# Nanobody variants against the phosphocarrier protein HPr

The target is HPr, the phosphocarrier protein of the bacterial phosphotransferase system.

Target sequence: MPMIKTTITISNRLGLHARPSAKLSKLAGSFPCDVFISNRNGRRINAKSIMGVMMLAAGVGSELEIETSGEREQEAMDALRALIDDKFGEGG

Starting nanobody, numbered sequentially along the chain: QLQLVESGGGLVQAGGSMRLSCAASGTIPELVMGWHRQAPGKQRELVAKILVVIGWYDDSVKGRFTISRDNTKNTVYLQMNSLKVEDTAVYYCAARLTARTPVDYWGQGTQVTVSS

Structure prediction before any mutation:
Amino acid sequence: MPMIKTTITISNRLGLHARPSAKLSKLAGSFPCDVFISNRNGRRINAKSIMGVMMLAAGVGSELEIETSGEREQEAMDALRALIDDKFGEGG
Amino acid sequence: QLQLVESGGGLVQAGGSMRLSCAASGTIPELVMGWHRQAPGKQRELVAKILVVIGWYDDSVKGRFTISRDNTKNTVYLQMNSLKVEDTAVYYCAARLTARTPVDYWGQGTQVTVSS
């Protein structure tokens, strides 16, 4: 089954602290496909796990690679990019 | 060509509850949906929005209002509890094609009046 990969940049000022990590993992978990995120240090985590997402330690400006694979993989990618582009609903 | 029709507004006593509904003419599961309100003499302000399962709320309504969606009915809801006179406004349903664009579609609005 083909996998979708894209690179995105964390743009919210405080990065992936507990609240954005919870939003990201909740959103990822609402899709049936696999969702993984990797940082440039080679750490690859299951995006459906809040603990996994927090282990990325991603600050503002961090580049992450998102992978979605399976049923509704394109919808999952689009939603995840939309959440990140919206700075997880934070003002900065 | 998406059409949004609000319902459920009206008069309610302070402390009361009200649920607004927004029926869409098409499928809405990937759109950012939200509610804005405009009080007399004020600018229109975002009250709540929902991206798939992720909701956001203005601080003035957090803990009192809940946004939800039912994709089987193409409907978004705003449950408003513990209403205050300050919540009096015209409430507009809104849809955006992406999270960062301006509102692409507006409903006509429904009046919510909270009396003491």
């Amino acid at each position: 089954m083909p996998m979708i990969k894209t690179t995105i940049t964390i743009s919210n000022r405080l990065g992936l602290h507990a609240r954005p990590s919870a939003k990201l993992s909740k959103l990822a978990g609402s899709f049936p496909c696999d969702v993984f995120i990797s940082n440039r240090n080679g750490r690859r985590i299951n995006a459906k796990s809040i603990m996994g997402v927090m282990m990325l330690a991603a600050g503002v400006g961090s580049e992450l690679e998102i992978e979605t694979s399976g049923e509704r993989e394109q919808e999952a990618m689009d939603a995840l990019r939309a959440l990140i582009d919206d700075k997880f609903g934070e003002g900065g | 060509q998406l059409q949004l029709v609000e319902s459920g507004g009206g008069l309610v006593q302070a402390g009361g509850s009200m649920r607004l509904s927004c029926a869409a003419s098409g499928t809405i599961p990937e759109l950012v949906m939200g509610w804005h309100r405009q009080a007399p003499g004020k600018q229109r302000e975002l009250v709540a929005k929902i991206l798939v399962v992720i909701g956001w709320y203005d601080d003035s309504v957090k803990g009192r209002f809940t946004i939800s969606r039912d994709n089987t009915k193409n409907t978004v809801y705003l449950q408003m509890n513990s209403l205050k006179v300050e919540d009096t406004a015209v409430y507009y349903c809104a849809a955006r094609l992406t999270a960062r664009t301006p509102v692409d579609y507006w409903g006509q609005g429904t009046q919510v009046t909270v009396s003491s």

All structures and binding outcomes here are computed predictions, and none has been checked by experiment.

Mutant 1. Changing tryptophan 56 to phenylalanine, in the binder's CDR2 loop, is expected to enhance affinity. The tryptophan rests against the target's Gly89 and hydrogen bonds to its backbone. Phenylalanine gives up that bond but touches target residues Lys23, Leu83 and Phe88 as well as Gly89, which suggests that the smaller ring fits better into this largely nonpolar spot. The mutant becomes the working design, on which further substitutions are made.

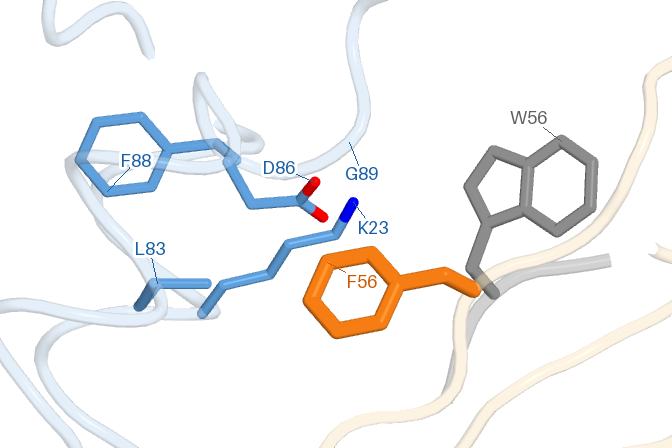
Tryptophan 56 to phenylalanine, with the old side chain in gray, the new one in orange, and target residues Lys23, Leu83, Asp86, Phe88 and Gly89 in blue. In every panel, a dashed line is a polar contact in that particular model; the description keeps to bonds found in a majority of the models.

Mutant 2. Valine 52 to isoleucine in CDR2, together with arginine 100 to phenylalanine in CDR3, is expected to reduce affinity sharply. In the working design, Val52 sits against the target's Leu27 and Phe31, while Arg100 only grazes the target's Asp85. The mutant cannot be placed reliably on HPr, so there are no new contacts to show which substitution is responsible. Neither is kept.

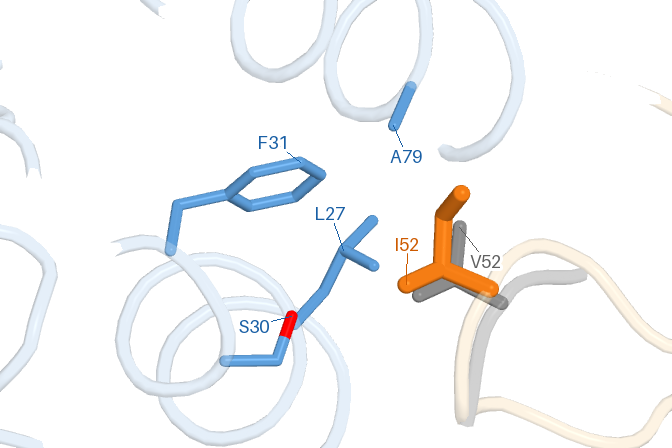
Valine 52 to isoleucine, with target residues Leu27, Ser30, Phe31 and Ala79.

Mutant 3. Leucine 51 to isoleucine in CDR2 leaves predicted affinity about the same. The side chain stays on the target's Ala82 and trades Leu83 for Asp86. Elsewhere, binder Arg100 gains a hydrogen bond to the backbone of target Asp85 but approaches the like-charged Lys87, and binder Ile54 loses target Leu27. These gains and losses may cancel out. The working design retains leucine.

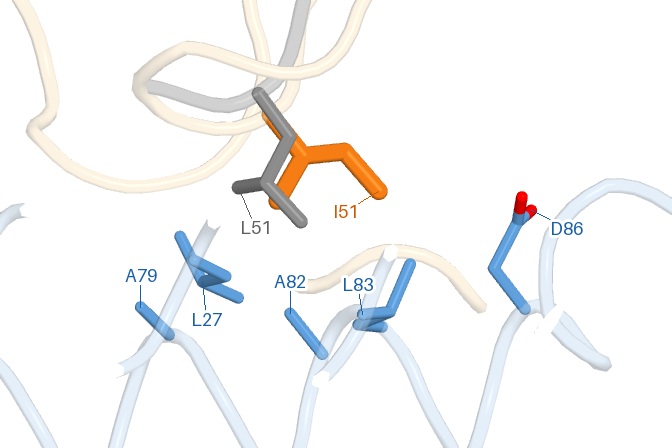
Leucine 51 to isoleucine, with target residues Leu27, Ala79, Ala82, Leu83 and Asp86.

Mutant 4. Two substitutions, glutamate 30 to lysine in CDR1 and valine 103 to lysine in CDR3, are together expected to enhance affinity. The binder's Glu30 lies against the target's Glu75, putting two negative charges side by side. Neither lysine makes a lasting contact, but that pairing disappears and binder Leu31 now reaches target Ala79. Relief of repulsion is a plausible explanation, although the two substitutions are not separated here. Both are carried forward.

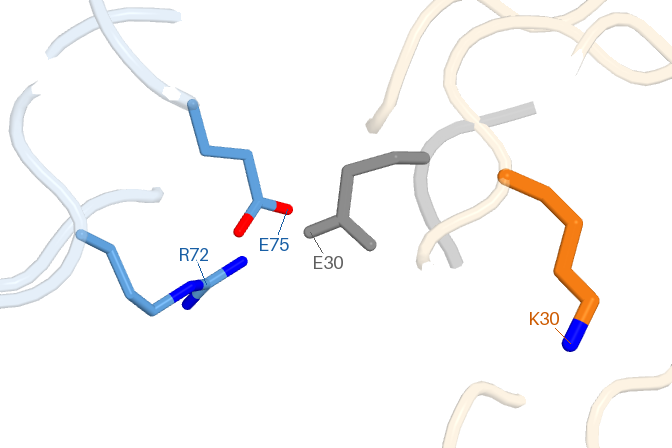
Glutamate 30 to lysine, with target residues Arg72 and Glu75.

Mutant 5. Leucine 31 to proline in CDR1 is expected to reduce affinity. The leucine makes a nonpolar contact with Ala79 on a target helix, whereas proline has no consistent partner. Losing that contact probably matters, and proline's ring may also restrict the shape of the loop. Leu31 stays in the binder.

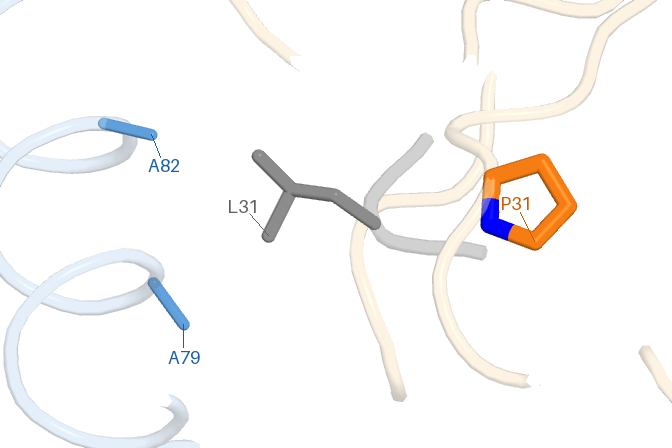
Leucine 31 to proline, with target residues Ala79 and Ala82.

Mutant 6. With proline 29 to threonine, also in CDR1, a large reduction in affinity is expected. The proline only brushes the target's Glu75, and the mutant yields no dependable model of the complex, so direct contacts do not explain the loss. Proline may help hold this part of the loop in shape, and the working design keeps it.

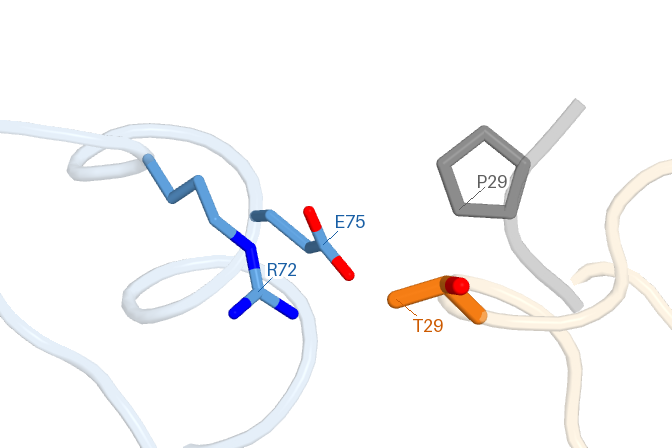
Proline 29 to threonine, overlaid on the working design's pose, with target residues Arg72 and Glu75.

Mutant 7. Pairing phenylalanine 56 to valine in CDR2 with alanine 99 to arginine in CDR3 is expected to reduce affinity greatly. Beforehand, the phenylalanine lies against the target's Lys23, Leu83 and Gly89, and the alanine just reaches the target's Asp78. Afterward, the binder's placement is uncertain. Valine may be too short to stand in for the ring, or arginine too bulky for the alanine's space. Both are dropped.

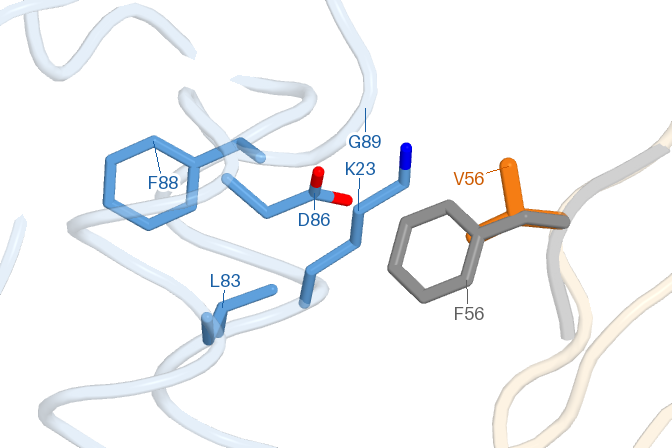
Phenylalanine 56 to valine, overlaid on the working design's pose, with target residues Lys23, Leu83, Asp86, Phe88 and Gly89.

Mutant 8. Three CDR2 substitutions, valine 52 to isoleucine, valine 53 to leucine and phenylalanine 56 to aspartate, are expected to reduce affinity substantially. The isoleucine and leucine keep the same target partners as the valines. Aspartate exchanges the ring's packing for a salt bridge to the target's Lys23, and it also brings a negative charge close to the target's Asp86. That exchange looks like the main cost, though the other two substitutions could contribute. The working design is unchanged.

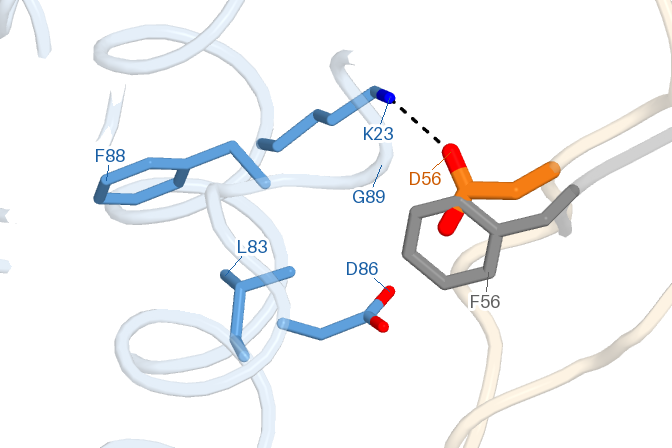
Phenylalanine 56 to aspartate, with target residues Lys23, Leu83, Asp86, Phe88 and Gly89.

Mutant 9. This mutant combines proline 29 to asparagine, valine 52 to glutamine and isoleucine 54 to aspartate, and is expected to reduce affinity severely. In the working design, Val52 and Ile54 between them cover the target's Lys23, Lys26, Leu27 and Phe31. No trustworthy binding position emerges for the mutant. Polar groups are costly to bury against nonpolar surface, which may be the trouble, but replacing the binder's Pro29 is already damaging on its own in mutant 6. None of the three is retained.

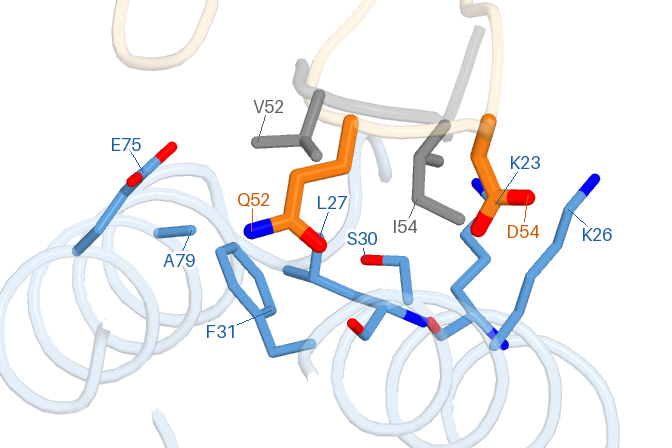
Isoleucine 54 to aspartate and valine 52 to glutamine, overlaid on the working design's pose, with target residues including Lys23, Lys26, Leu27 and Phe31.

Mutant 10. Glycine 55 to glutamate in CDR2 is expected to enhance affinity. Neither residue holds a contact with the target, but the binder's nearby Leu51 gains packing against target Leu27 and Ala79. The benefit therefore seems indirect: glycine is unusually flexible, and replacing it may settle the loop in a shape that presents its neighbors better. Glu55 joins the working design.

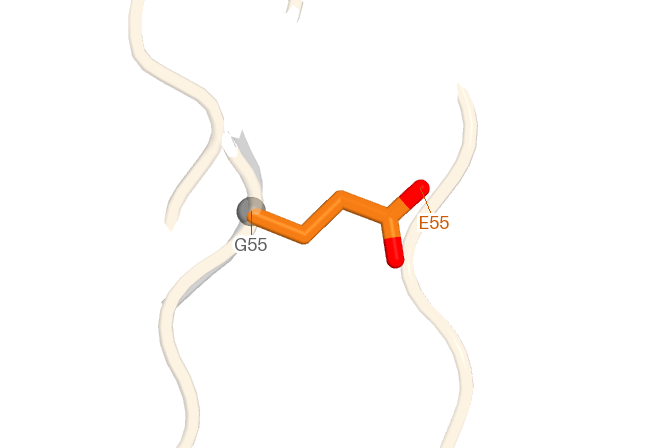
Glycine 55 to glutamate, with no target residue close enough to be drawn.

Mutant 11. Making isoleucine 54 to threonine alongside phenylalanine 56 to leucine is expected to reduce affinity steeply. Both new side chains touch only the target's Lys23. Position 54 loses target Lys26 and Leu27, and position 56 loses target Leu83 and Gly89. The shrunken nonpolar contact is the likely cause, although its cost cannot be divided between the two positions. The pair is set aside.

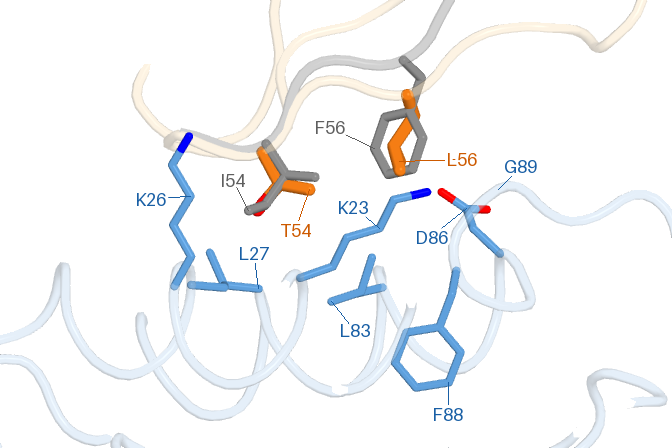
Phenylalanine 56 to leucine and isoleucine 54 to threonine, with target residues including Lys23, Lys26, Leu27, Leu83 and Gly89.

Mutant 12. For isoleucine 54 to valine combined with phenylalanine 56 to tryptophan, the expectation is greatly reduced affinity. Valine holds on to the target's Lys23 and Leu27 but no longer reaches Lys26. Tryptophan recovers its hydrogen bond to the backbone of target Gly89 while leaving Lys23 and Leu83. As in mutant 1, that bond appears to be poor compensation for the phenylalanine's packing, though this pair alone cannot clear the valine. Neither substitution is adopted.

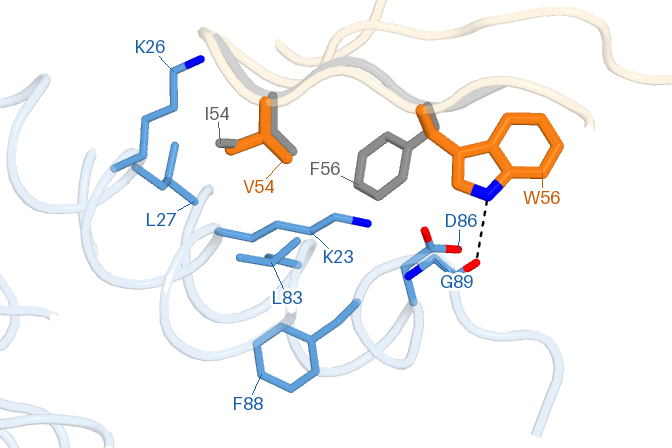
Phenylalanine 56 to tryptophan and isoleucine 54 to valine, with target residues including Lys23, Lys26, Leu27, Leu83 and Gly89.

Mutant 13. Lysine 30 to proline in CDR1, with threonine 98 to asparagine and lysine 103 to leucine in CDR3, is expected to enhance affinity. The binder's Lys30 skims the target's Glu75 at this stage, and none of the three new residues stays in touch with HPr. The contacts do not account for the gain, which could come from a change in loop shape or stiffness. All three enter the working design.

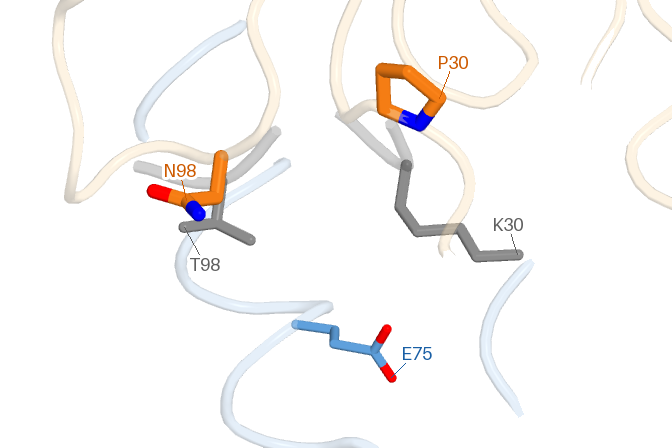
Threonine 98 to asparagine and lysine 30 to proline, with target residue Glu75.

Mutant 14. Reverting leucine 103 to lysine is expected to make little difference to affinity. Neither side chain engages the target, and a new approach of binder Lys62 to the like-charged target Arg19 carries no evident cost. The leucine is thus unlikely to explain the gain in mutant 13 by itself, though it remains in the working design.

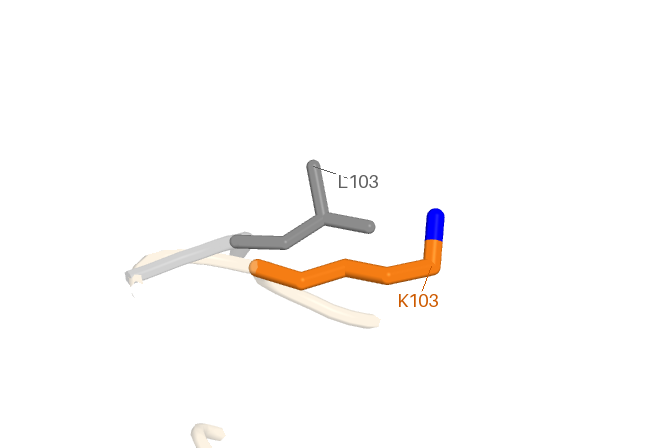
Leucine 103 to lysine, with no target residue near enough to appear.

Mutant 15. On its own, isoleucine 54 to valine leaves expected affinity essentially unchanged. The shorter side chain loses the target's Lys26 but still lies against Lys23 and Leu27, which seems to be enough. This points to tryptophan as the main liability in mutant 12, although the surrounding sequence now differs a little. The working design keeps Ile54.

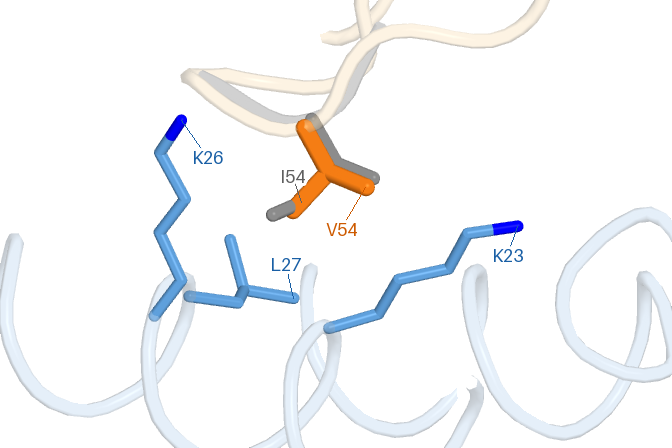
Isoleucine 54 to valine, with target residues Lys23, Lys26 and Leu27.

Mutant 16. Valine 53 to glutamine in CDR2 is expected to reduce affinity by a wide margin. Valine nestles against Lys26, Leu27 and Ser30 along a target helix, and glutamine replaces that packing with a hydrogen bond to the Lys26 backbone. In addition, binder Val52 loses target Phe31, and binder Lys62 comes near target Arg19. A hydrogen bond again seems worth less than the nonpolar fit it displaces, and the valine stays.

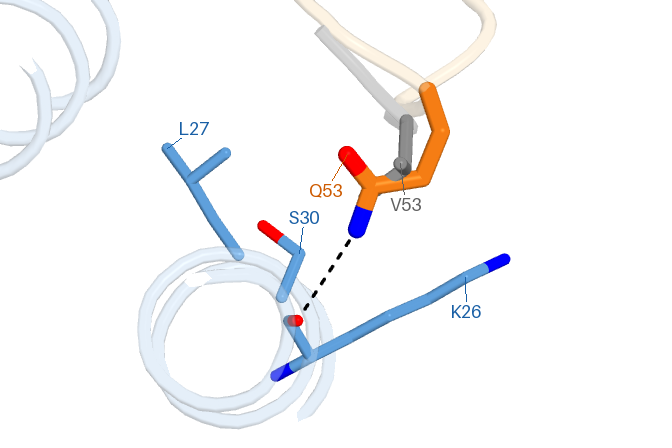
Valine 53 to glutamine, with target residues Lys26, Leu27 and Ser30.

Mutant 17. Changing leucine 51 to phenylalanine is expected to reduce affinity strongly. Leucine touches the target's Leu27 and Ala82, and the ring adds Ala79 and Leu83, but the binder's neighboring Val52 comes away from target Phe31. The bulkier side chain may push CDR2 out of its preferred position, so that extra contacts at one residue come with a poorer fit overall. Leucine is retained.

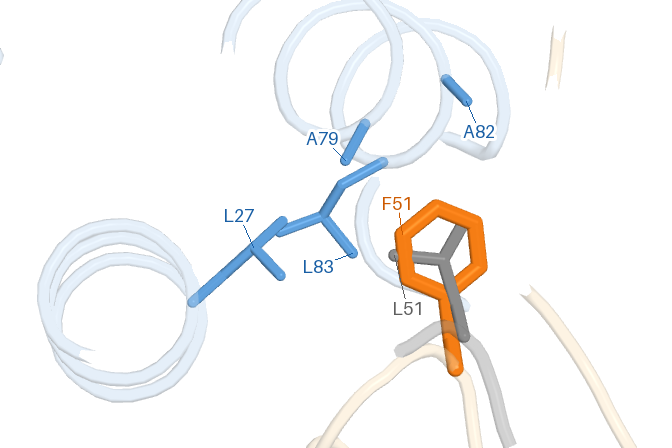
Leucine 51 to phenylalanine, with target residues Leu27, Ala79, Ala82 and Leu83.

Mutant 18. Proline 30 to lysine in CDR1, plus aspartate 104 to leucine in CDR3, has no appreciable effect on predicted affinity. Neither position makes a stable target contact before or after. Taken with mutant 14, this leaves the binder's Asn98 as a possible source of the gain in mutant 13, but that substitution is never tested alone. The working design stays as it is.

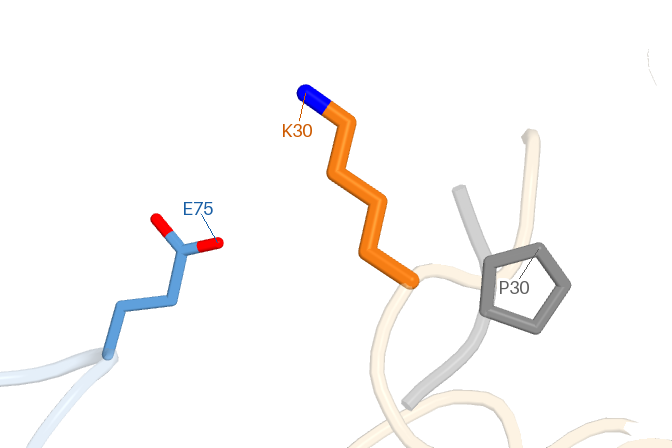
Proline 30 to lysine, with target residue Glu75.

Mutant 19. Lysine 49 to glutamine in CDR2 is expected to reduce affinity sharply. The lysine forms a salt bridge with the target's Asp86, whereas the shorter, neutral glutamine hardly reaches it. Binder Leu51 also loses its contact with target Leu27. The charge pair probably both attracts the target and positions the adjoining nonpolar residues, and the lysine is kept.

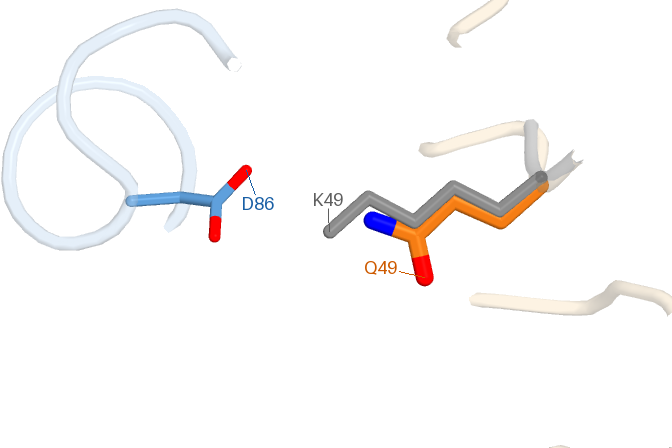
Lysine 49 to glutamine, with target residue Asp86.

The best design overall is mutant 13, whose predicted affinity is far higher than the starting nanobody's and whose interface is modelled with confidence. It differs from the start by glutamate 30 to proline, glycine 55 to glutamate, tryptophan 56 to phenylalanine, threonine 98 to asparagine and valine 103 to leucine.

Final sequence: QLQLVESGGGLVQAGGSMRLSCAASGTIPPLVMGWHRQAPGKQRELVAKILVVIEFYDDSVKGRFTISRDNTKNTVYLQMNSLKVEDTAVYYCAARLNARTPLDYWGQGTQVTVSS

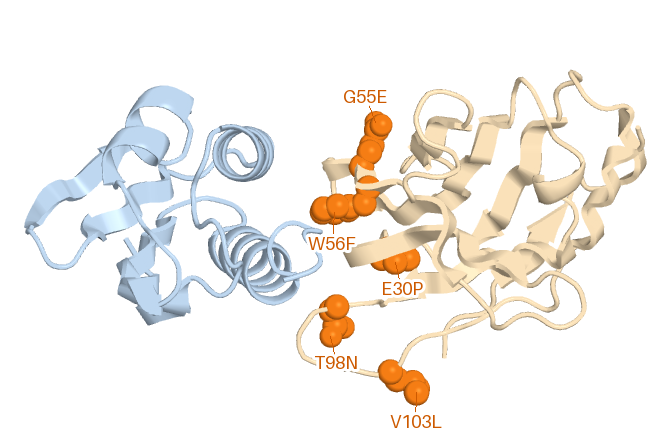
The whole final complex, with the target in pale blue, the binder in pale orange and the side chains that differ from the start as orange spheres.

Against HPr, the predictions favor a closely fitted nonpolar CDR2 with a salt bridge beside it. The binder's Lys49 supplies the positive charge for the target's Asp86. Binder position 51 takes leucine or isoleucine against target Ala82. Valines at binder positions 52 and 53 cover the target's helical Lys26, Leu27 and Ser30 and the loop residue Phe31, while position 54 accepts isoleucine or valine against target Lys23 and Leu27. At position 56, phenylalanine is the best of the residues tried, spanning the target's Lys23, Leu83, Phe88 and Gly89.

Around this core, binder Leu31 rests on target Ala79 and binder Ala99 on target Asp78. The predictions also favor the binder's Pro29 and Glu55, perhaps for their effects on loop shape, and probably a non-acidic residue at position 30, near the target's Glu75. They argue against removing the charge at binder position 49, putting proline at 31, or enlarging 51 to phenylalanine or 56 to tryptophan. They also disfavor giving up CDR2's nonpolar packing for a new hydrogen bond or salt bridge, even beside the target's lysines, whose long side chains appear to serve better here as surfaces to pack against.